Ranked variants of a minibinder against a DUF1918 protein

The target was a DUF1918 domain-containing protein from Mycobacteriales.

Target sequence: MKAKVGDYLVVKGTTVEQHDQRGVITEVRSADGSPPYVVRWLSSDHIATVYPGPDALVVTPAEQEAADARHRAH

Starting binder sequence: SIARLIRAMARGIRRAGLSGRLVRRARSALREVARDFRHSTDHDATFQAFHDRLEARGIKVSYMEVDEDDGEVKLNVAPQ

Predicted complex (target, then binder):
């Protein structure tokens, strides 16, 4: 997995009642973009160092902006 | 320190909602990490080792995180 500052990390919910979590990556300590990532969770504004599992996804700023534009469209 | 991190990981195991059998396996993984990383100053490498040792014992972790304000460790275990 590779990511850079400004990308979004999406982690999967652990039960049917838990929703996926999304946060913005604010720091990548590795030279090659590998985890862990420092993430600010969008839902809580908490900042955490996250060690993602194999099911996590990286969403680029362009992908996030496209999704946001769809929600704004009327 | 590593000792403080290991204690936070132990608290994370207790809060993870694992069955008693899985708690014992997770504690075994943590003991191995504590032994192997007792002199390390690299918390990221210590966490990566913990993740690897949990996976080797059949504990699939969706993600782990450390809260940057209070240092508490959260294990988000994938459905089994």
């Amino acid at each position: 997995m590779k990511a850079k500052v400004g990308d979004y990390l999406v982690v999967k919910g652990t039960t049917v009642e838990q929703h996926d979590q999304r946060g913005v990556i604010t720091e990548v300590r590795s030279a090659d973009g590998s985890p862990p990532y420092v993430v600010r969770w969008l839902s809580s504004d908490h900042i955490a160092t996250v060690y993602p599992g194999p099911d996590a996804l990286v969403v680029t700023p362009a992908e996030q902006e496209a999704a946001d534009a769809r929600h704004r469209a009327h | 320190s590593i000792a403080r991190l290991i204690r936070a990981m132990a608290r994370g195991i207790r809060r993870a909602g694992l069955s008693g059998r899985l708690v014992r396996r997770a504690r075994s993984a943590l003991r191995e990490v504590a032994r192997d990383f007792r002199h390390s100053t690299d918390h990221d490498a210590t966490f990566q080792a913990f993740h690897d040792r949990l996976e080797a014992r059949g504990i699939k972790v969706s993600y782990m995180e450390v809260d940057e304000d209070d240092g508490e460790v959260k294990l988000n275990v994938a459905p089994q």

Nothing here was measured in a lab: every structure and every outcome was a computed prediction.

1. With the first mutant, D67I/E68F, predicted affinity for the target was reduced. Binder D67, on the first strand, had hydrogen-bonded to target H46, and isoleucine only rested against it. In the adjoining loop, binder E68 had packed against target I47 and A48 and hydrogen-bonded to T49; phenylalanine kept just the backbone bond to I47. Binder D44 also lost contact with target P36 and Y51, and new packing from elsewhere on its helix apparently did not compensate. The starting sequence remained the working design.

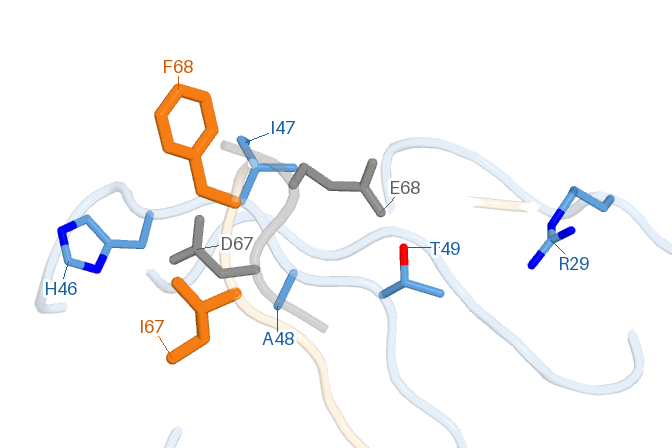
D67I/E68F near target H46, I47, A48 and T49, with old side chains gray, new ones orange and target residues blue. The close-ups each come from a single predicted structure, whose polar contacts are dashed; the text follows the consensus of the predictions, so the two can differ.

2. For D67I/E68L, the prediction was severely impaired binding. The same polar side chains were removed from beside target H46 and T49, but this time the binder could not be placed reliably, so there were no new contacts to read. Only binder position 68 differed from the previous mutant, and why leucine fared worse than phenylalanine remained unexplained.

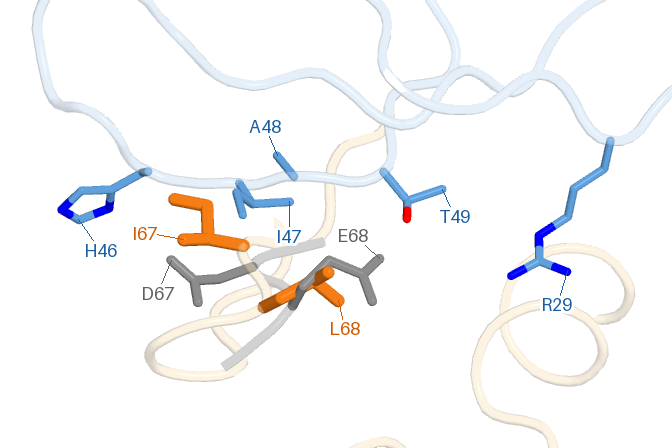
D67I/E68L beside target R29 and the stretch from H46 to T49.

3. Introducing V61Y/E65W was predicted to lower binding sharply. Both positions lay on the binder's first strand, where V61 had only grazed target G53 and P54, while E65 had hydrogen-bonded to target W41 and lain against W41, A48 and V50. No dependable complex emerged. The large aromatic rings may have crowded the interface, though the loss could not be assigned to either replacement.

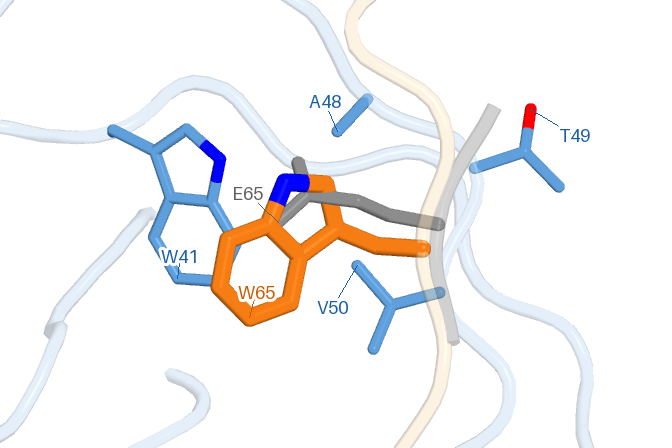
E65W among target W41, A48, T49 and V50.

4. For F47L/M64E, computed binding was lower. Binder F47, on the third helix, and M64, on the first strand, had both leaned on target Y51. Leucine still did so, whereas glutamate kept the backbone hydrogen bond but lost the packing. A carboxylate is plausibly a poor substitute for methionine against an aromatic ring, although the smaller side chain at binder position 47 could also have contributed.

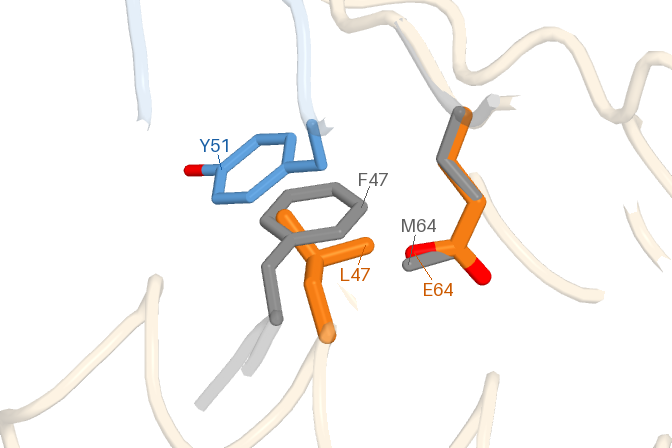
F47L/M64E around target Y51.

5. With E65P/E68D in place, the binder fell far below the working design in predicted binding, and its position on the target was uncertain. Binder E65 had sat between M64 and V66, whose backbones paired with target Y51 and T49. Proline could have distorted that strand, besides removing the side chain that bonded to target W41. The shorter aspartate might also have failed to reach target T49, but the effects were not separated.

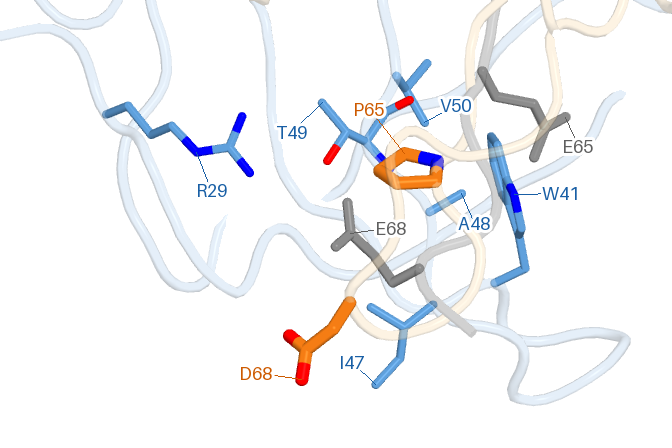
E65P/E68D laid onto the earlier design's pose, near target W41, I47, A48, T49 and V50.

6. Predicted affinity after E65N/V77W was greatly reduced, again without a trustworthy structure. Asparagine is shorter than glutamate and uncharged, so it may have covered target W41, A48 and V50 less well. Binder V77, on the second strand, had only brushed target T14, and a tryptophan there could equally have disturbed the binder's own fold. The starting sequence was still the working design.

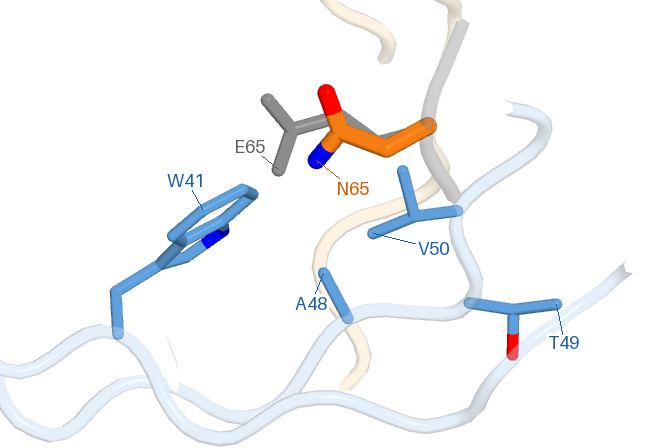
E65N facing target W41, A48, T49 and V50.

7. The prediction for E68M/V77M was improved binding. Binder M68 kept the backbone bond to target I47 and the packing against I47 and A48, while giving up glutamate's hydrogen bonds to T49. A flexible, nonpolar chain seemed to suit that hydrophobic patch. Binder M77, like the valine, scarcely reached target T14, and binder Y63 lost its packing against target P52, so the contacts did not clearly explain the gain. Both replacements entered the working design.

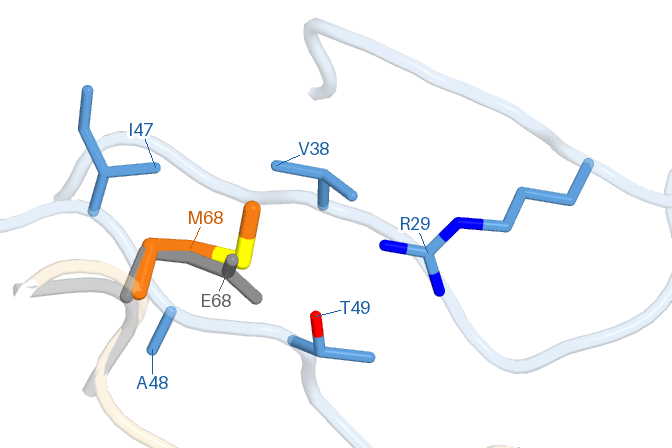
E68M beside target V38, I47, A48 and T49.

8. Introducing M64F/N76H lowered modelled binding. Binder F64 retained both the backbone bond and the packing that methionine had made with target Y51. On the second strand, binder H76 stayed at the fringe of target T14, just as asparagine had. These unchanged contacts offered no reason for the decline, and neither replacement was kept.

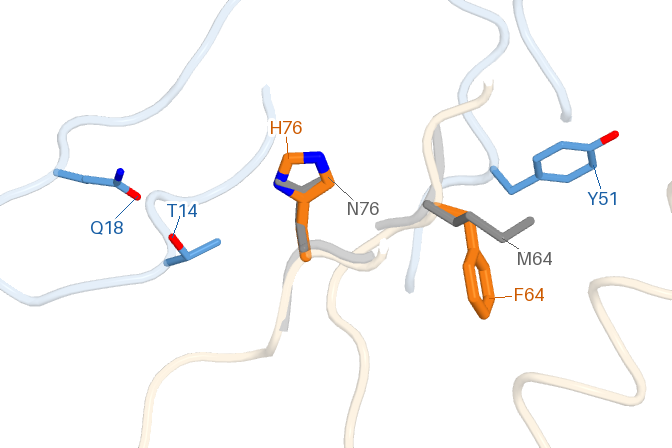
M64F/N76H with target T14, Q18 and Y51.

9. For F47G, predicted binding was higher. The binder's phenylalanine had pressed against target Y51, which glycine hardly touched. Instead, binder H51, a turn along the third helix, now packed against that tyrosine, and the hydrogen bond from binder D44 to it switched to one involving backbone. Removing the bulky ring may have let the helix settle differently around target Y51. As the only replacement, F47G could be credited with the gain, and it was carried forward.

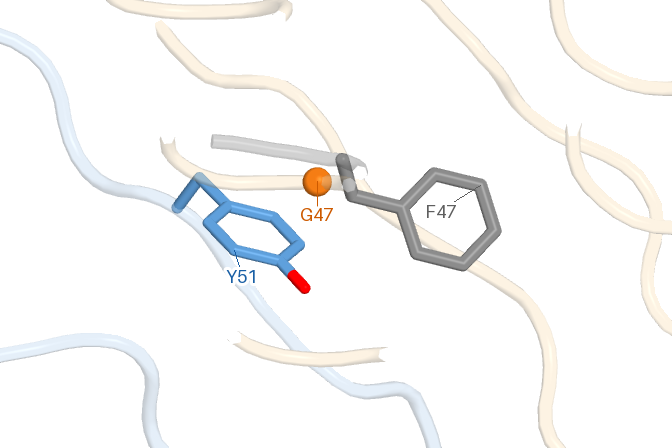
F47G next to target Y51.

10. With H51M/M64F in place, the binder roughly matched the working design in predicted binding. Binder M51 only skimmed target Y51, P52 and G53, giving up histidine's packing, while binder F64 preserved methionine's contacts with target Y51. Elsewhere, binder H43 gained a backbone hydrogen bond to that tyrosine, and binder E65 gained packing against target A48 and V50. Gains and losses may have balanced. Phenylalanine at position 64 was thus tolerated in this setting, but the working design stayed as it was.

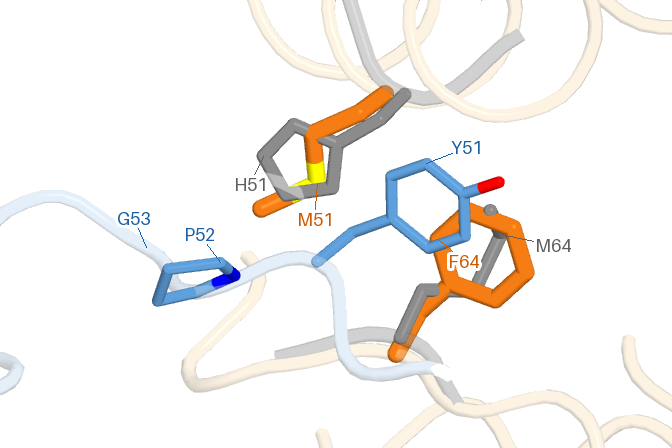
H51M/M64F alongside target Y51, P52 and G53.

11. Predicted affinity after S62K/Y63A was improved. On the first strand, binder S62 had offered only a backbone bond to target G53. Lysine kept it, lay against target V11, and hydrogen-bonded to T14, Q18 and the backbone of K12. Its long hydrocarbon stem and terminal amine seemed well matched to a nonpolar spot beside a polar loop. Binder A63 still met target V11 but lost tyrosine's packing against W41 and V50 and its bond to Q21. Meanwhile, binder E65 gained packing against target W41, and binder P79 against target T14. The replacements joined the working design together, their separate shares unknown.

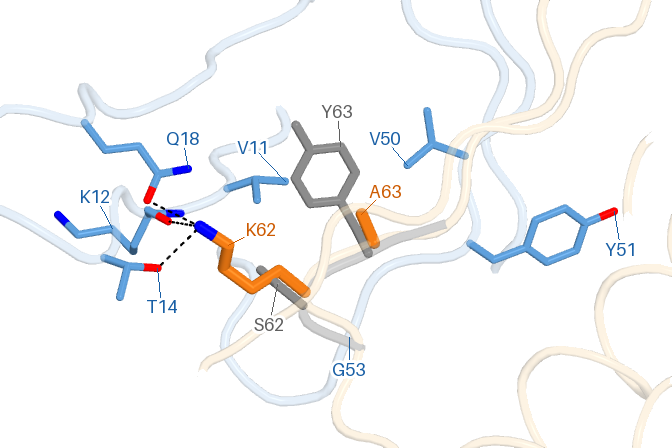
S62K/Y63A among target V11, K12, T14, Q18, V50 and G53.

12. The calculation for K62I indicated impaired binding. Isoleucine held the backbone bond to target G53 and packed against V11 and T14, but it had no amine to bond with target K12, T14 or Q18. This single replacement suggested that nonpolar contact could not stand in for lysine's hydrogen bonds to the loop. Binder K62 stayed.

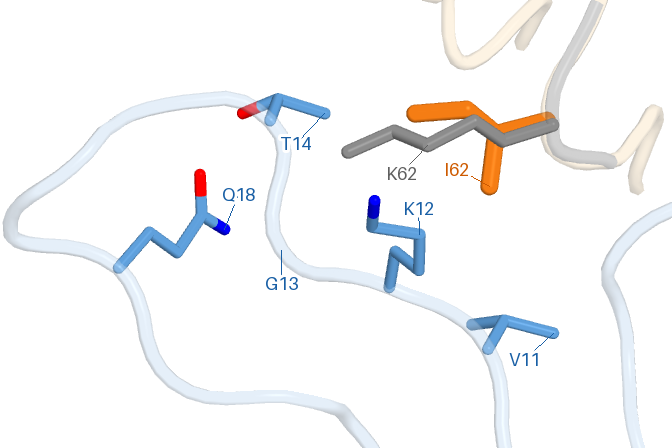
K62I by target V11, K12, G13, T14 and Q18.

13. Introducing D44W/D67W was predicted to lower binding. On the third helix, binder W44 spread over target R29, P36 and V38, at the cost of aspartate's salt bridge to R29. Binder W67 packed against target H46 and A48, which D67 by now had only grazed. Beyond these sites, binder K62 lost its bonds to target K12 and T14, and binder M68 its backbone bond to target I47. The added aromatic surface apparently did not repay those polar losses, and the mutant was dropped.

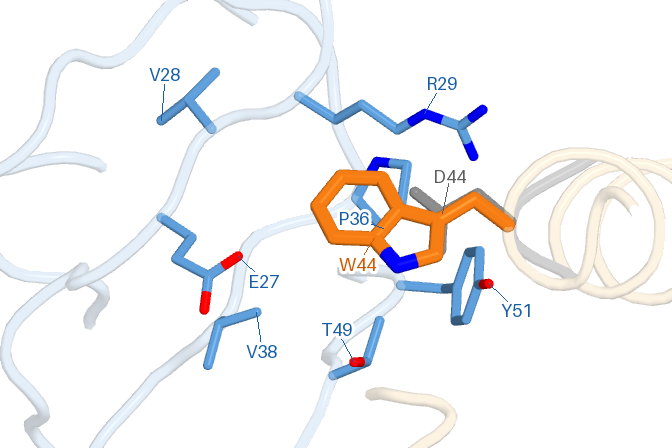
D44W near target R29, P36, V38 and Y51.

14. For K62A/E65R, expected binding was lower. Binder A62 retained only the backbone bond to target G53, losing lysine's reach to V11 and the neighboring loop. Binder R65 still lay against target W41 and added packing with V50, but hydrogen-bonded to Q21 instead of W41. The result agreed with K62I in suggesting a role for lysine, though the charge reversal at position 65 may have mattered too. Neither replacement was retained.

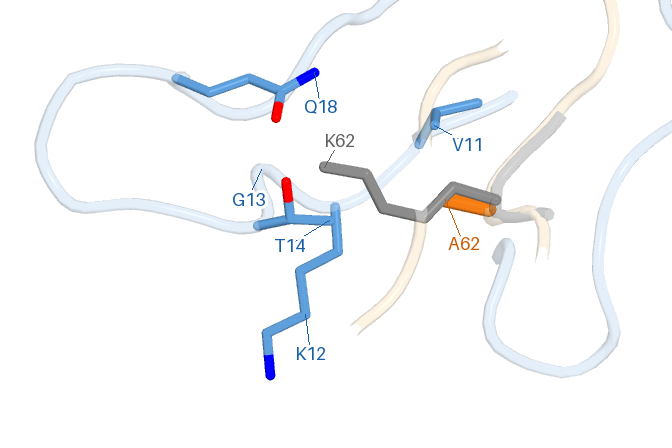
K62A opposite target V11, K12, T14 and Q18.

15. With R15E/M68P in place, the binder was predicted to do about as well as the working design. Binder position 15, on the first helix, made no persistent target contact with either charge. Binder M68 had by now covered target V38, I47 and A48; proline touched only I47 and, lacking an amide hydrogen, made no backbone bond to it. Binder E65 picked up target A48, which hardly explained why those losses cost so little. The working design was unchanged.

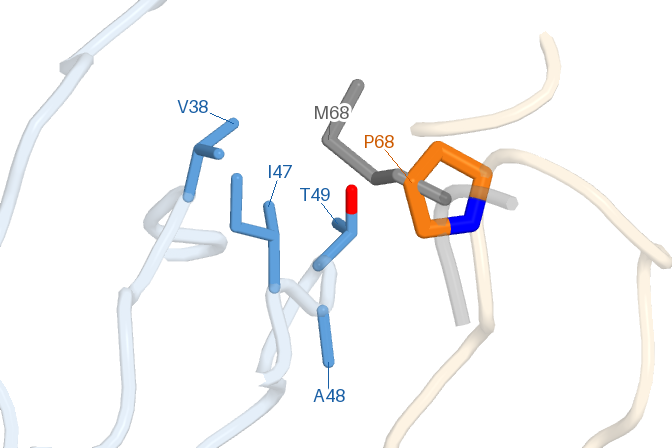
M68P with target V38, I47, A48 and T49.

16. Computed affinity after G47S/E65N was reduced. Binder S47 packed against target Y51, while binder N65 kept the hydrogen bond to target W41 but lost the packing. Binder K62 gained a salt bridge to target D55 and let go of V11 and the K12 backbone, and binder D44 slipped off target P36. New packing of binder D67 and D69 against target H46 apparently did not offset these shifts. Either replacement could have been responsible, and both were left out.

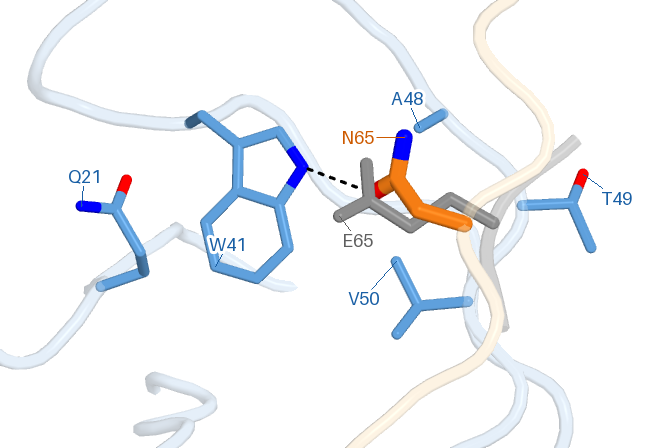
E65N near target Q21, W41, A48 and V50.

The best design overall was mutant 11, carrying F47G/S62K/Y63A/E68M/V77M. Its predicted binding was far better than that of the start, and its interface was modelled with confidence.

Final binder sequence: SIARLIRAMARGIRRAGLSGRLVRRARSALREVARDFRHSTDHDATGQAFHDRLEARGIKVKAMEVDMDDGEVKLNMAPQ

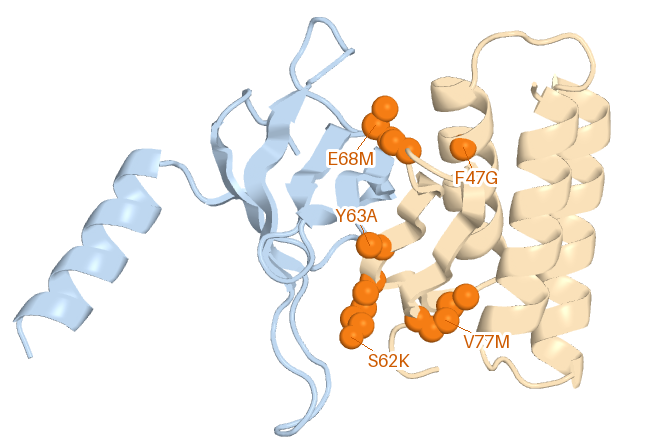
The whole final complex, with the target pale blue, the binder pale orange and side chains that differ from the start as orange spheres.

So what did this target want? The predictions favored a binder strand paired with its backbone, with binder positions 62, 64 and 66, and loop position 68, bonding to target G53, Y51, T49 and I47, respectively. Along that stretch they favored lysine at 62 to reach target K12, T14 and Q18, a nonpolar side chain such as methionine at 64 against target Y51, and glutamate at 65 against target W41. Alanine sufficed at 63 alongside the lysine. Methionine at 68 covered target V38, I47 and A48, although proline was tolerated. On the binder's third helix, they favored aspartate at 44 opposite target R29 and glycine at 47, with binder Q48 and H51 resting on target Y51.

The clearest things to avoid, by these predictions, were a purely nonpolar side chain at binder position 62 and phenylalanine at 47. Every mutant that replaced E65 or put a hydrophobic residue at 67 also fared worse, as did those with glutamate at 64 or tryptophan at 44, but those warnings were less certain because each came from paired replacements.